User: The target is 6-carboxy-5,6,7,8-tetrahydropterin synthase from Gammaproteobacteria, possibly just one domain of it.

Target sequence: MLDNNTFMIKVTIKHAFQAAVSLRNYDGPCAQLHGHTYKVSATFSAIKTTNDMVIDFYEAKKWIEETVKPLDYSHINTVKPFDRINPTSENICYWIYQTLQEKIPNSIAIQSVTLAENDTCHVTYEPDAKNQ

The binder is a nanobody, numbered sequentially rather than by an antibody scheme.

Starting sequence: DVQLVESGGGLVHPGGSLRLSCAASGRLSGVNVMGWFRQAPGKDREFVAAIKWYFGTTYYADSVQGRFTISRDNDKNSVYLQMNSLKPEDTAVYYCAAARSLKRLRKPENVDYWGRGTQVTVSS

A model of the two together, with the target as the first chain:
């Protein structure tokens, strides 16, 4: 059945959380315990197949909030897996992506996750997408 | 794009050990979890073990906890299942599996990639 009156829609949700970190095996100031207001931006996509909402902003905010909850108001170096994995913004960003994958419905794809440690520095993870 | 090739199956006596290997070819981007299922004659495929690729976190079915160990080698794009204290109940075809999340990997219908399987027989 090829009744396909459809198109792709993308939704971006932003969220902030507060955390302390220290980098291991590093000679710079970030080796000392310090804090960030981290800003997460996640872009979701879905194929729109009805006139109704296919990506609910309320639900998407909840996925992100639940994902970062273990990191929020924490010393990230004590939160698994960062008790053994260096809590770089790259590793935290990828961890957020992987954790978010566990929470989203099968019909929803993650296009990207961006993690900013401050106003000027951010890291983005983009998974490979099947023909999208 | 991704192909999974299992090896290491065979016949072993009860109490013995086997090590299964699964080599992945192609690029693993987007595949975050690899693991093993097994299918005994007349039964459905069941989850055995999984490992999250980058961070190394491992997960096991209750029936194999403490006896089986899953591990990975990033350089060889390979996942291993060390099976110790084997029992006749462990007799099955073992399948390598890969998915973008653990939630997906836990259900056979949601697995993104399957291997062809390797036979493990535990018999005296």
């Amino acid at each position: 059945m090829l009744d396909n009156n459809t198109f792709m829609i993308k939704v971006t949700i932003k969220h902030a959380f507060q955390a302390a970190v220290s980098l291991r095996n590093y000679d710079g100031p970030c080796a000392q315990l310090h804090g960030h207001t981290y800003k997460v931006s996640a872009t979701f996509s879905a194929i729109k197949t009805t006139n109704d909402m296919v990506i609910d902003f309320y639900e998407a905010k909840k996925w992100i909030e639940e994902t970062v909850k273990p990191l929020d108001y924490s010393h990230i170096n004590t939160v698994k897996p960062f008790d053994r994995i260096n809590p770089t913004s790259e590793n935290i960003c990828y961890w957020i992506y992987q954790t978010l994958q566990e929470k989203i419905p099968n019909s929803i794809a993650i296009q990207s996750v961006t993690l900013a440690e401050n106003d000027t520095c951010h890291v983005t993870y983009e998974p490979d997408a099947k023909n999208q | 794009d991704v192909q999974l090739v299992e090896s290491g199956g065979g016949l072993v006596h009860p109490g013995g050990s086997l090590r299964l290997s699964c080599a992945a070819s192609g690029r693993l981007s987007g595949v975050n979890v690899m693991g093993w299922f097994r299918q005994a004659p007349g039964k459905d495929r069941e989850f055995v073990a999984a490992i999250k690729w980058y961070f190394g976190t491992t997960y096991y079915a209750d029936s194999v906890q403490g006896r089986f160990t899953i591990s990975r080698d990033n350089d060889k794009n390979s996942v291993y299942l060390q099976m110790n204290s084997l029992k006749p109940e462990d007799t099955a075809v073992y399948y390598c599996a890969a998915a973008r999340s653990l939630k997906r990997l836990r259900k056979p219908e949601n697995v993104d990639y399957w291997g062809r399987g390797t036979q493990v027989t535990v018999s005296s």

Where does it sit?

Advisor: Along the target helix bearing N91, Y94, W95, Q98, Q101 and E102, and on neighbouring loops. The binder's CDR1 and CDR2 meet the helix's earlier turns, while CDR3 follows its end toward target N106. Every structure and outcome here is a computed prediction, not a measurement.

User: Does swapping T to D at position 57 and L to Y at 102 improve binding?

Advisor: Yes, binding is predicted to improve. In CDR2, D57 only grazes target R84, as threonine does, though its negative charge may suit that arginine. In CDR3, residue 102 keeps its backbone hydrogen bond to target E102. The contacts don't single out either swap. This design becomes the parent, the best so far, on which new swaps are made.

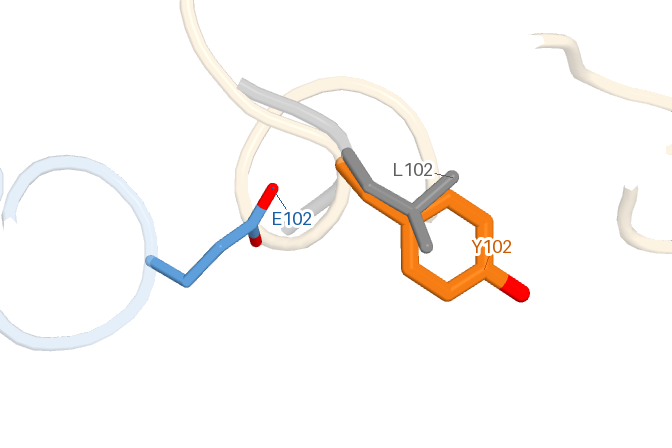
L to Y at 102 beside target E102, with the old side chain gray, the new one orange and the target blue. These views use one predicted model apiece and draw its polar contacts as dashes; the description keeps to bonds found in a majority of the models.

User: Say we engineer Y to Q at position 54, S to M at 101, R to Y at 104 and N to Y at 110. Gain, loss or no real change?

Advisor: A large predicted loss, with no reliable pose. In the parent, Y54 hydrogen-bonds to target N91 and rests on Y94, S101 lies against target Q101 and E102, and R104 and N110 hydrogen-bond to target N106. Any of the four swaps could be responsible.

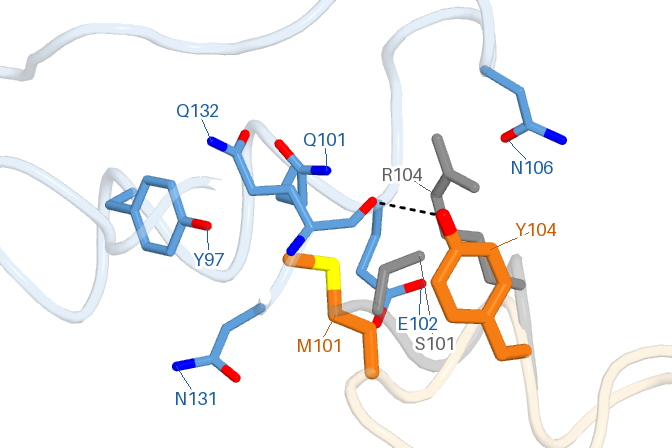
S to M at 101 and R to Y at 104, near target Q101, E102 and N106.

User: Is N to D at position 32 an improvement or a regression?

Advisor: A predicted improvement, and the new parent. This CDR1 residue keeps its hydrogen bond to target Y94 and its contact with Q98, and now also packs against Y94. The backbone of binder G30 gains a bond to target Y125. A carboxylate may accept the tyrosine's hydroxyl hydrogen better than an amide does.

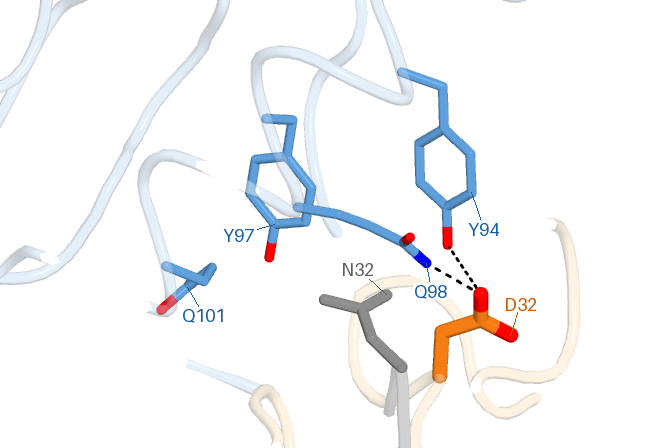
N to D at 32, with target Y94, Y97, Q98 and Q101.

User: Does K to Y at position 52 help?

Advisor: No, it's predicted to be roughly neutral, so the parent stays. CDR2 trades a salt bridge with target E102 for a hydrogen bond to it and packing on Q98. Binder S29 gains a bond to target D128 and binder D57 a salt bridge with R84, while G30 loses target Y125. These changes may cancel.

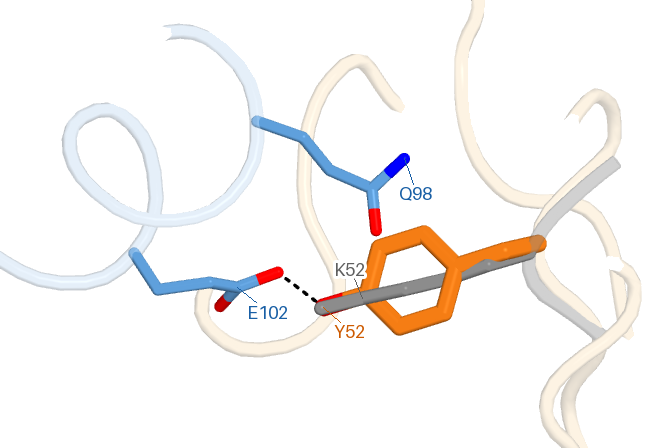
K to Y at 52, with target Q98 and E102.

User: Suppose we put in S to L at position 101. Gain, loss or no real change?

Advisor: A large predicted loss, and the binder has no dependable placement. Serine sits against target Q101 and E102, so leucine is probably too bulky for that polar spot. Crowding could also explain the earlier design with methionine here.

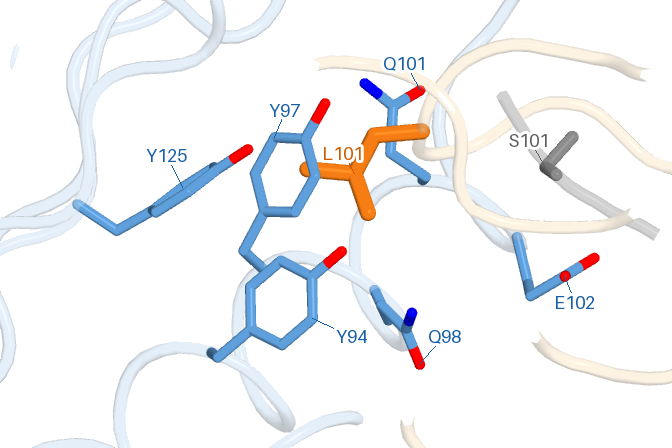
S to L at 101, laid onto the parent's pose near target Q98, Q101 and E102.

User: How does a design with G to S at position 30, D to N at 32, K to Y at 52 and N to D at 110 compare?

Advisor: It's a steep predicted regression, without a trustworthy pose. The parent's G30 backbone bonds to target Y97 and Y125, D32 bonds to Y94, K52 pairs with E102, and N110 brushes N106. Undoing the helpful aspartate at 32 is a suspect, but this design can't isolate it.

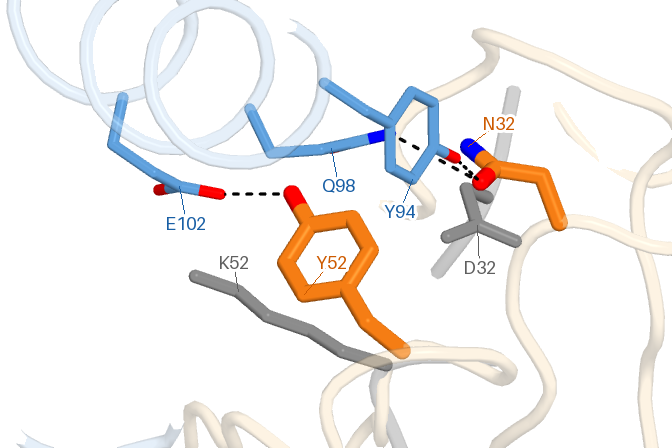
K to Y at 52 and D to N at 32, with target Y94, Q98 and E102.

User: Does R to A at position 27 improve binding?

Advisor: No, the prediction is about level, and the parent stays. This CDR1 arginine has no lasting target contact here, and alanine only skims target D128 and N131, so little seems at stake.

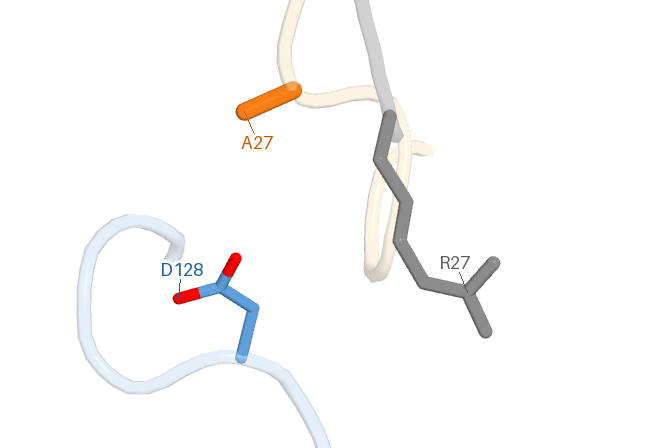
R to A at 27, near target D128.

User: Say we make L to V at position 28, V to L at 31, Y to L at 54 and N to H at 110. Gain or loss?

Advisor: A large predicted loss. L54 still touches target Y94 but loses the hydrogen bond and packing with N91. Residue 28 stays off the target, residue 31 still meets target N131, and H110 gains a bond to target N106. Losing the tyrosine is the likeliest cause, though it isn't tested alone.

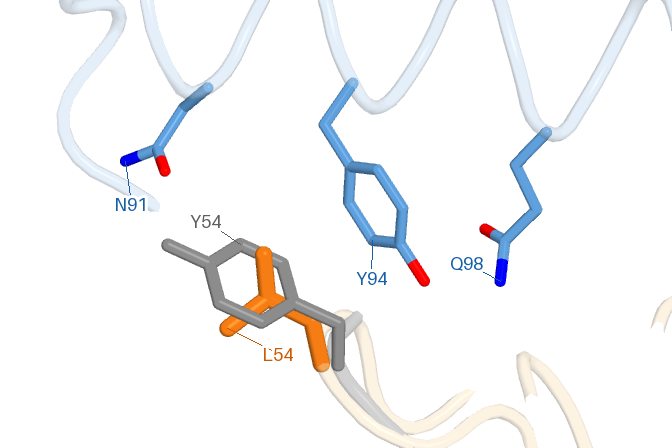
Y to L at 54, with target N91, Y94 and Q98.

User: Is F to Y at position 55 with R to S at 104 an improvement or a regression?

Advisor: A major predicted regression. In CDR2, Y55 stays among target P81, I85, Y94 and W95 and bonds to the W95 backbone, but loses Q98 and the backbone bond to R84. S104 gives up arginine's bond and packing with target N106, although binder R100 picks up a bond there. Binder G30 and Y54 also lose contacts. A hydroxyl may fit that greasy pocket poorly, or serine may be too short.

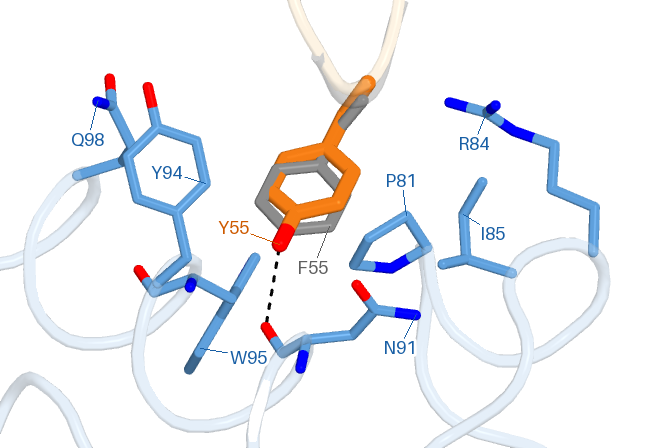
F to Y at 55, among target P81, R84, I85, Y94 and W95.

User: Does G to S at position 30 help on its own?

Advisor: Yes, it's a predicted gain and becomes the parent. Glycine's backbone bonds to target Y97 and Y125 give way to packing on D128 and a backbone bond to N131. Binder S29 and R100 also gain bonds to target D128. Serine is less flexible than glycine and may settle CDR1 against this target loop.

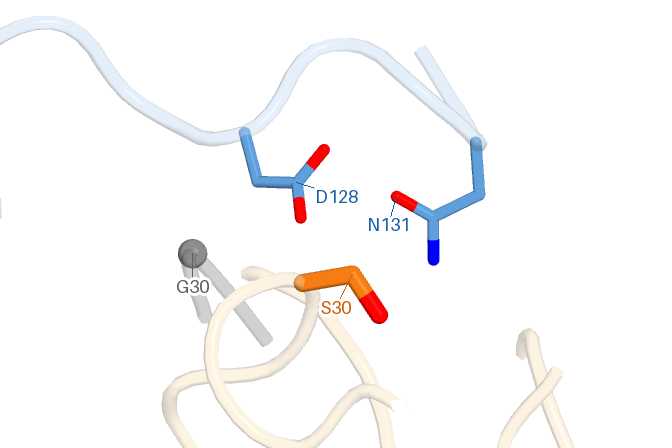
G to S at 30 near target D128 and N131, with the old binder laid onto the new pose.

User: Say we engineer R to L at position 27 and S to G at 101. What changes?

Advisor: Predicted binding drops sharply, and the pose moves. In this parent R27 forms a salt bridge with target D128, which leucine cannot make, and G101 loses serine's packing on target Q101. Binder Y102 moves onto target Y94, Q98 and Q101, while binder S29 and D32 lose their bonds to D128 and Y94. The earlier neutral result at 27 may no longer apply, but either swap could be to blame.

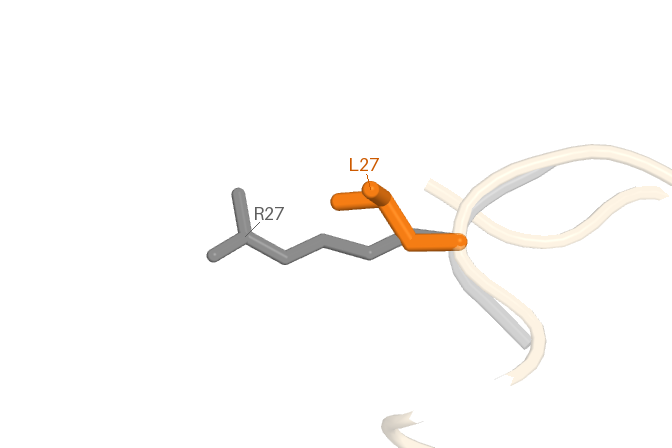
R to L at 27, with the old binder laid onto the new pose and no target residue close enough to draw.

User: Is F to E at position 55 better or worse than the parent?

Advisor: Far worse in the prediction, with no convincing pose. Phenylalanine nestles among target P81, I85, Y94 and W95. Glutamate would remove the ring and bury a charge there, which is probably costly despite target R84 nearby.

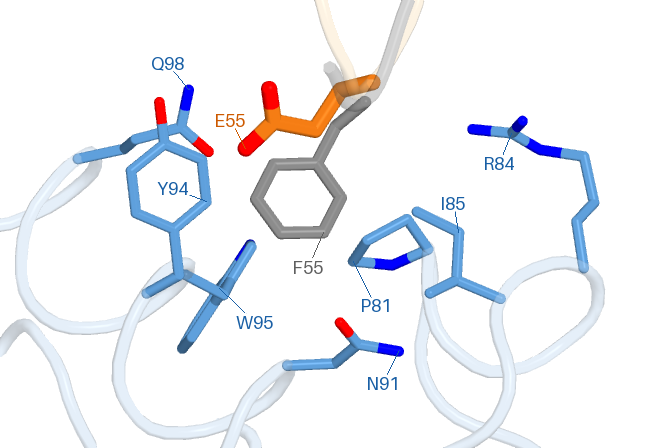
F to E at 55, among target P81, R84, I85, Y94 and W95.

User: Does Y to D at position 54 with R to Q at 100 improve binding?

Advisor: No, predicted binding is much worse. D54 bonds to target Y94 but loses N91. In CDR3, Q100 only grazes target Y97 and Q101, whereas arginine packs on Q101 and bonds to the D128 backbone. Both replacements are shorter, so lost reach at either could explain it.

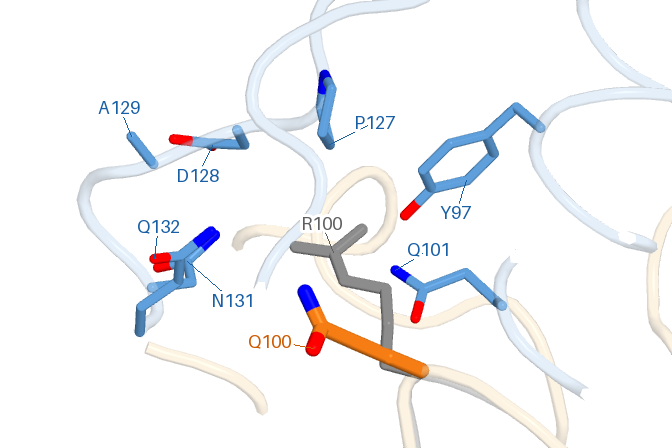
R to Q at 100, near target Y97, Q101 and D128.

User: Suppose we combine L to T at position 28, K to Y at 52, Y to L at 102 and R to K at 106. Gain or loss?

Advisor: A predicted gain, and all four carry forward. Y52 replaces the salt bridge to target E102 with a hydrogen bond and adds packing on Q98. Binder L102 keeps the backbone bond, while T28 and K106 make no steady contact. Binder D57 now pairs with target R84, D32 packs on Y97 and F55 on N91, though Y54 and R100 lose some packing. Y52 alone was neutral in an earlier parent, so no single swap earns the credit.

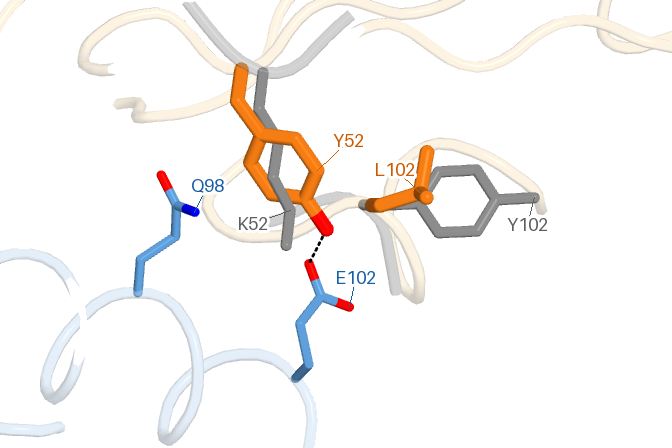
K to Y at 52 and Y to L at 102, with target Q98 and E102.

User: Is P to A at position 108 an improvement or a regression?

Advisor: Neither; it's predicted to be on par, so the parent stays. Neither residue holds on to the target at this CDR3 position. Binder R27 loses a bond to the target's K130 backbone, apparently at little cost.

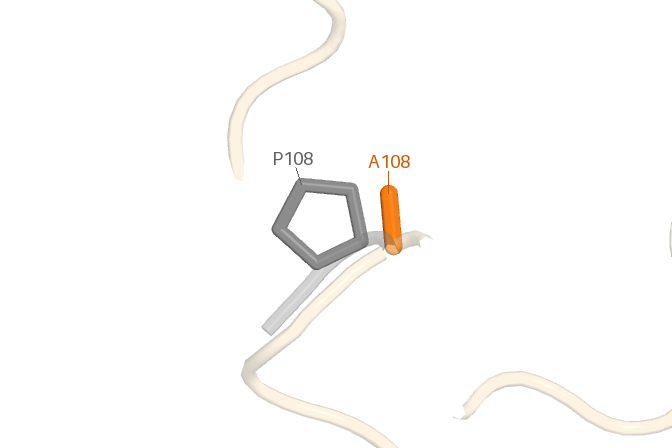
P to A at 108, with no target residue close enough to draw.

User: Does D to N at position 32 improve this parent?

Advisor: No, it's predicted to be far worse. Asparagine keeps the bonds to target Y94 and Y97, so the local contacts don't explain the drop, though a neutral amide may bond more weakly. Binder S29 and R100 also lose their bonds to target D128, while gaining contacts with Y125 and Q101 respectively.

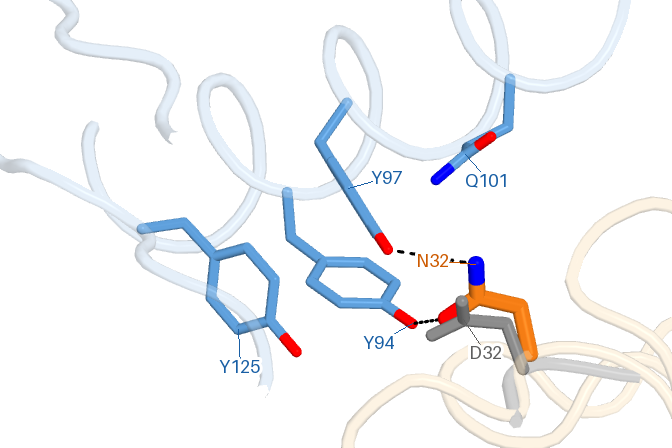
D to N at 32, with target Y94, Y97, Q101 and Y125.

User: Which design is best overall, and what does this target want?

Advisor: The current parent, which differs from the start by T28, S30, D32, Y52, D57 and K106. It has a confidently modelled interface and far better predicted binding.

Final sequence: DVQLVESGGGLVHPGGSLRLSCAASGRTSSVDVMGWFRQAPGKDREFVAAIYWYFGDTYYADSVQGRFTISRDNDKNSVYLQMNSLKPEDTAVYYCAAARSLKRLKKPENVDYWGRGTQVTVSS

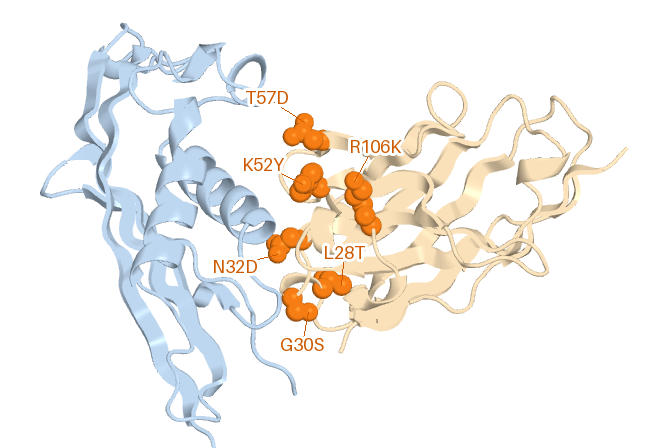
The final complex, with the target pale blue, the binder pale orange and side chains that differ from the start as orange spheres.

The predictions favor aspartate at binder position 32, facing target Y94 and Y97, phenylalanine at 55 in the hydrophobic pocket, and serine at 101 against the helix. They also favor serine at 30, with binder R27, S29 and R100 engaging target D128.

With less certainty, since these were changed only in groups, they favor tyrosine at 54 for target N91, aspartate at 57 for R84, and arginine at 104 for N106. Position 52 accepts lysine or tyrosine toward target E102, and binder 102 and 103 bond to that same residue through their backbones.

They argue against asparagine at 32, a negative charge at 55 and bulk at 101, and more tentatively against shortening the side chains at 54, 100 or 104.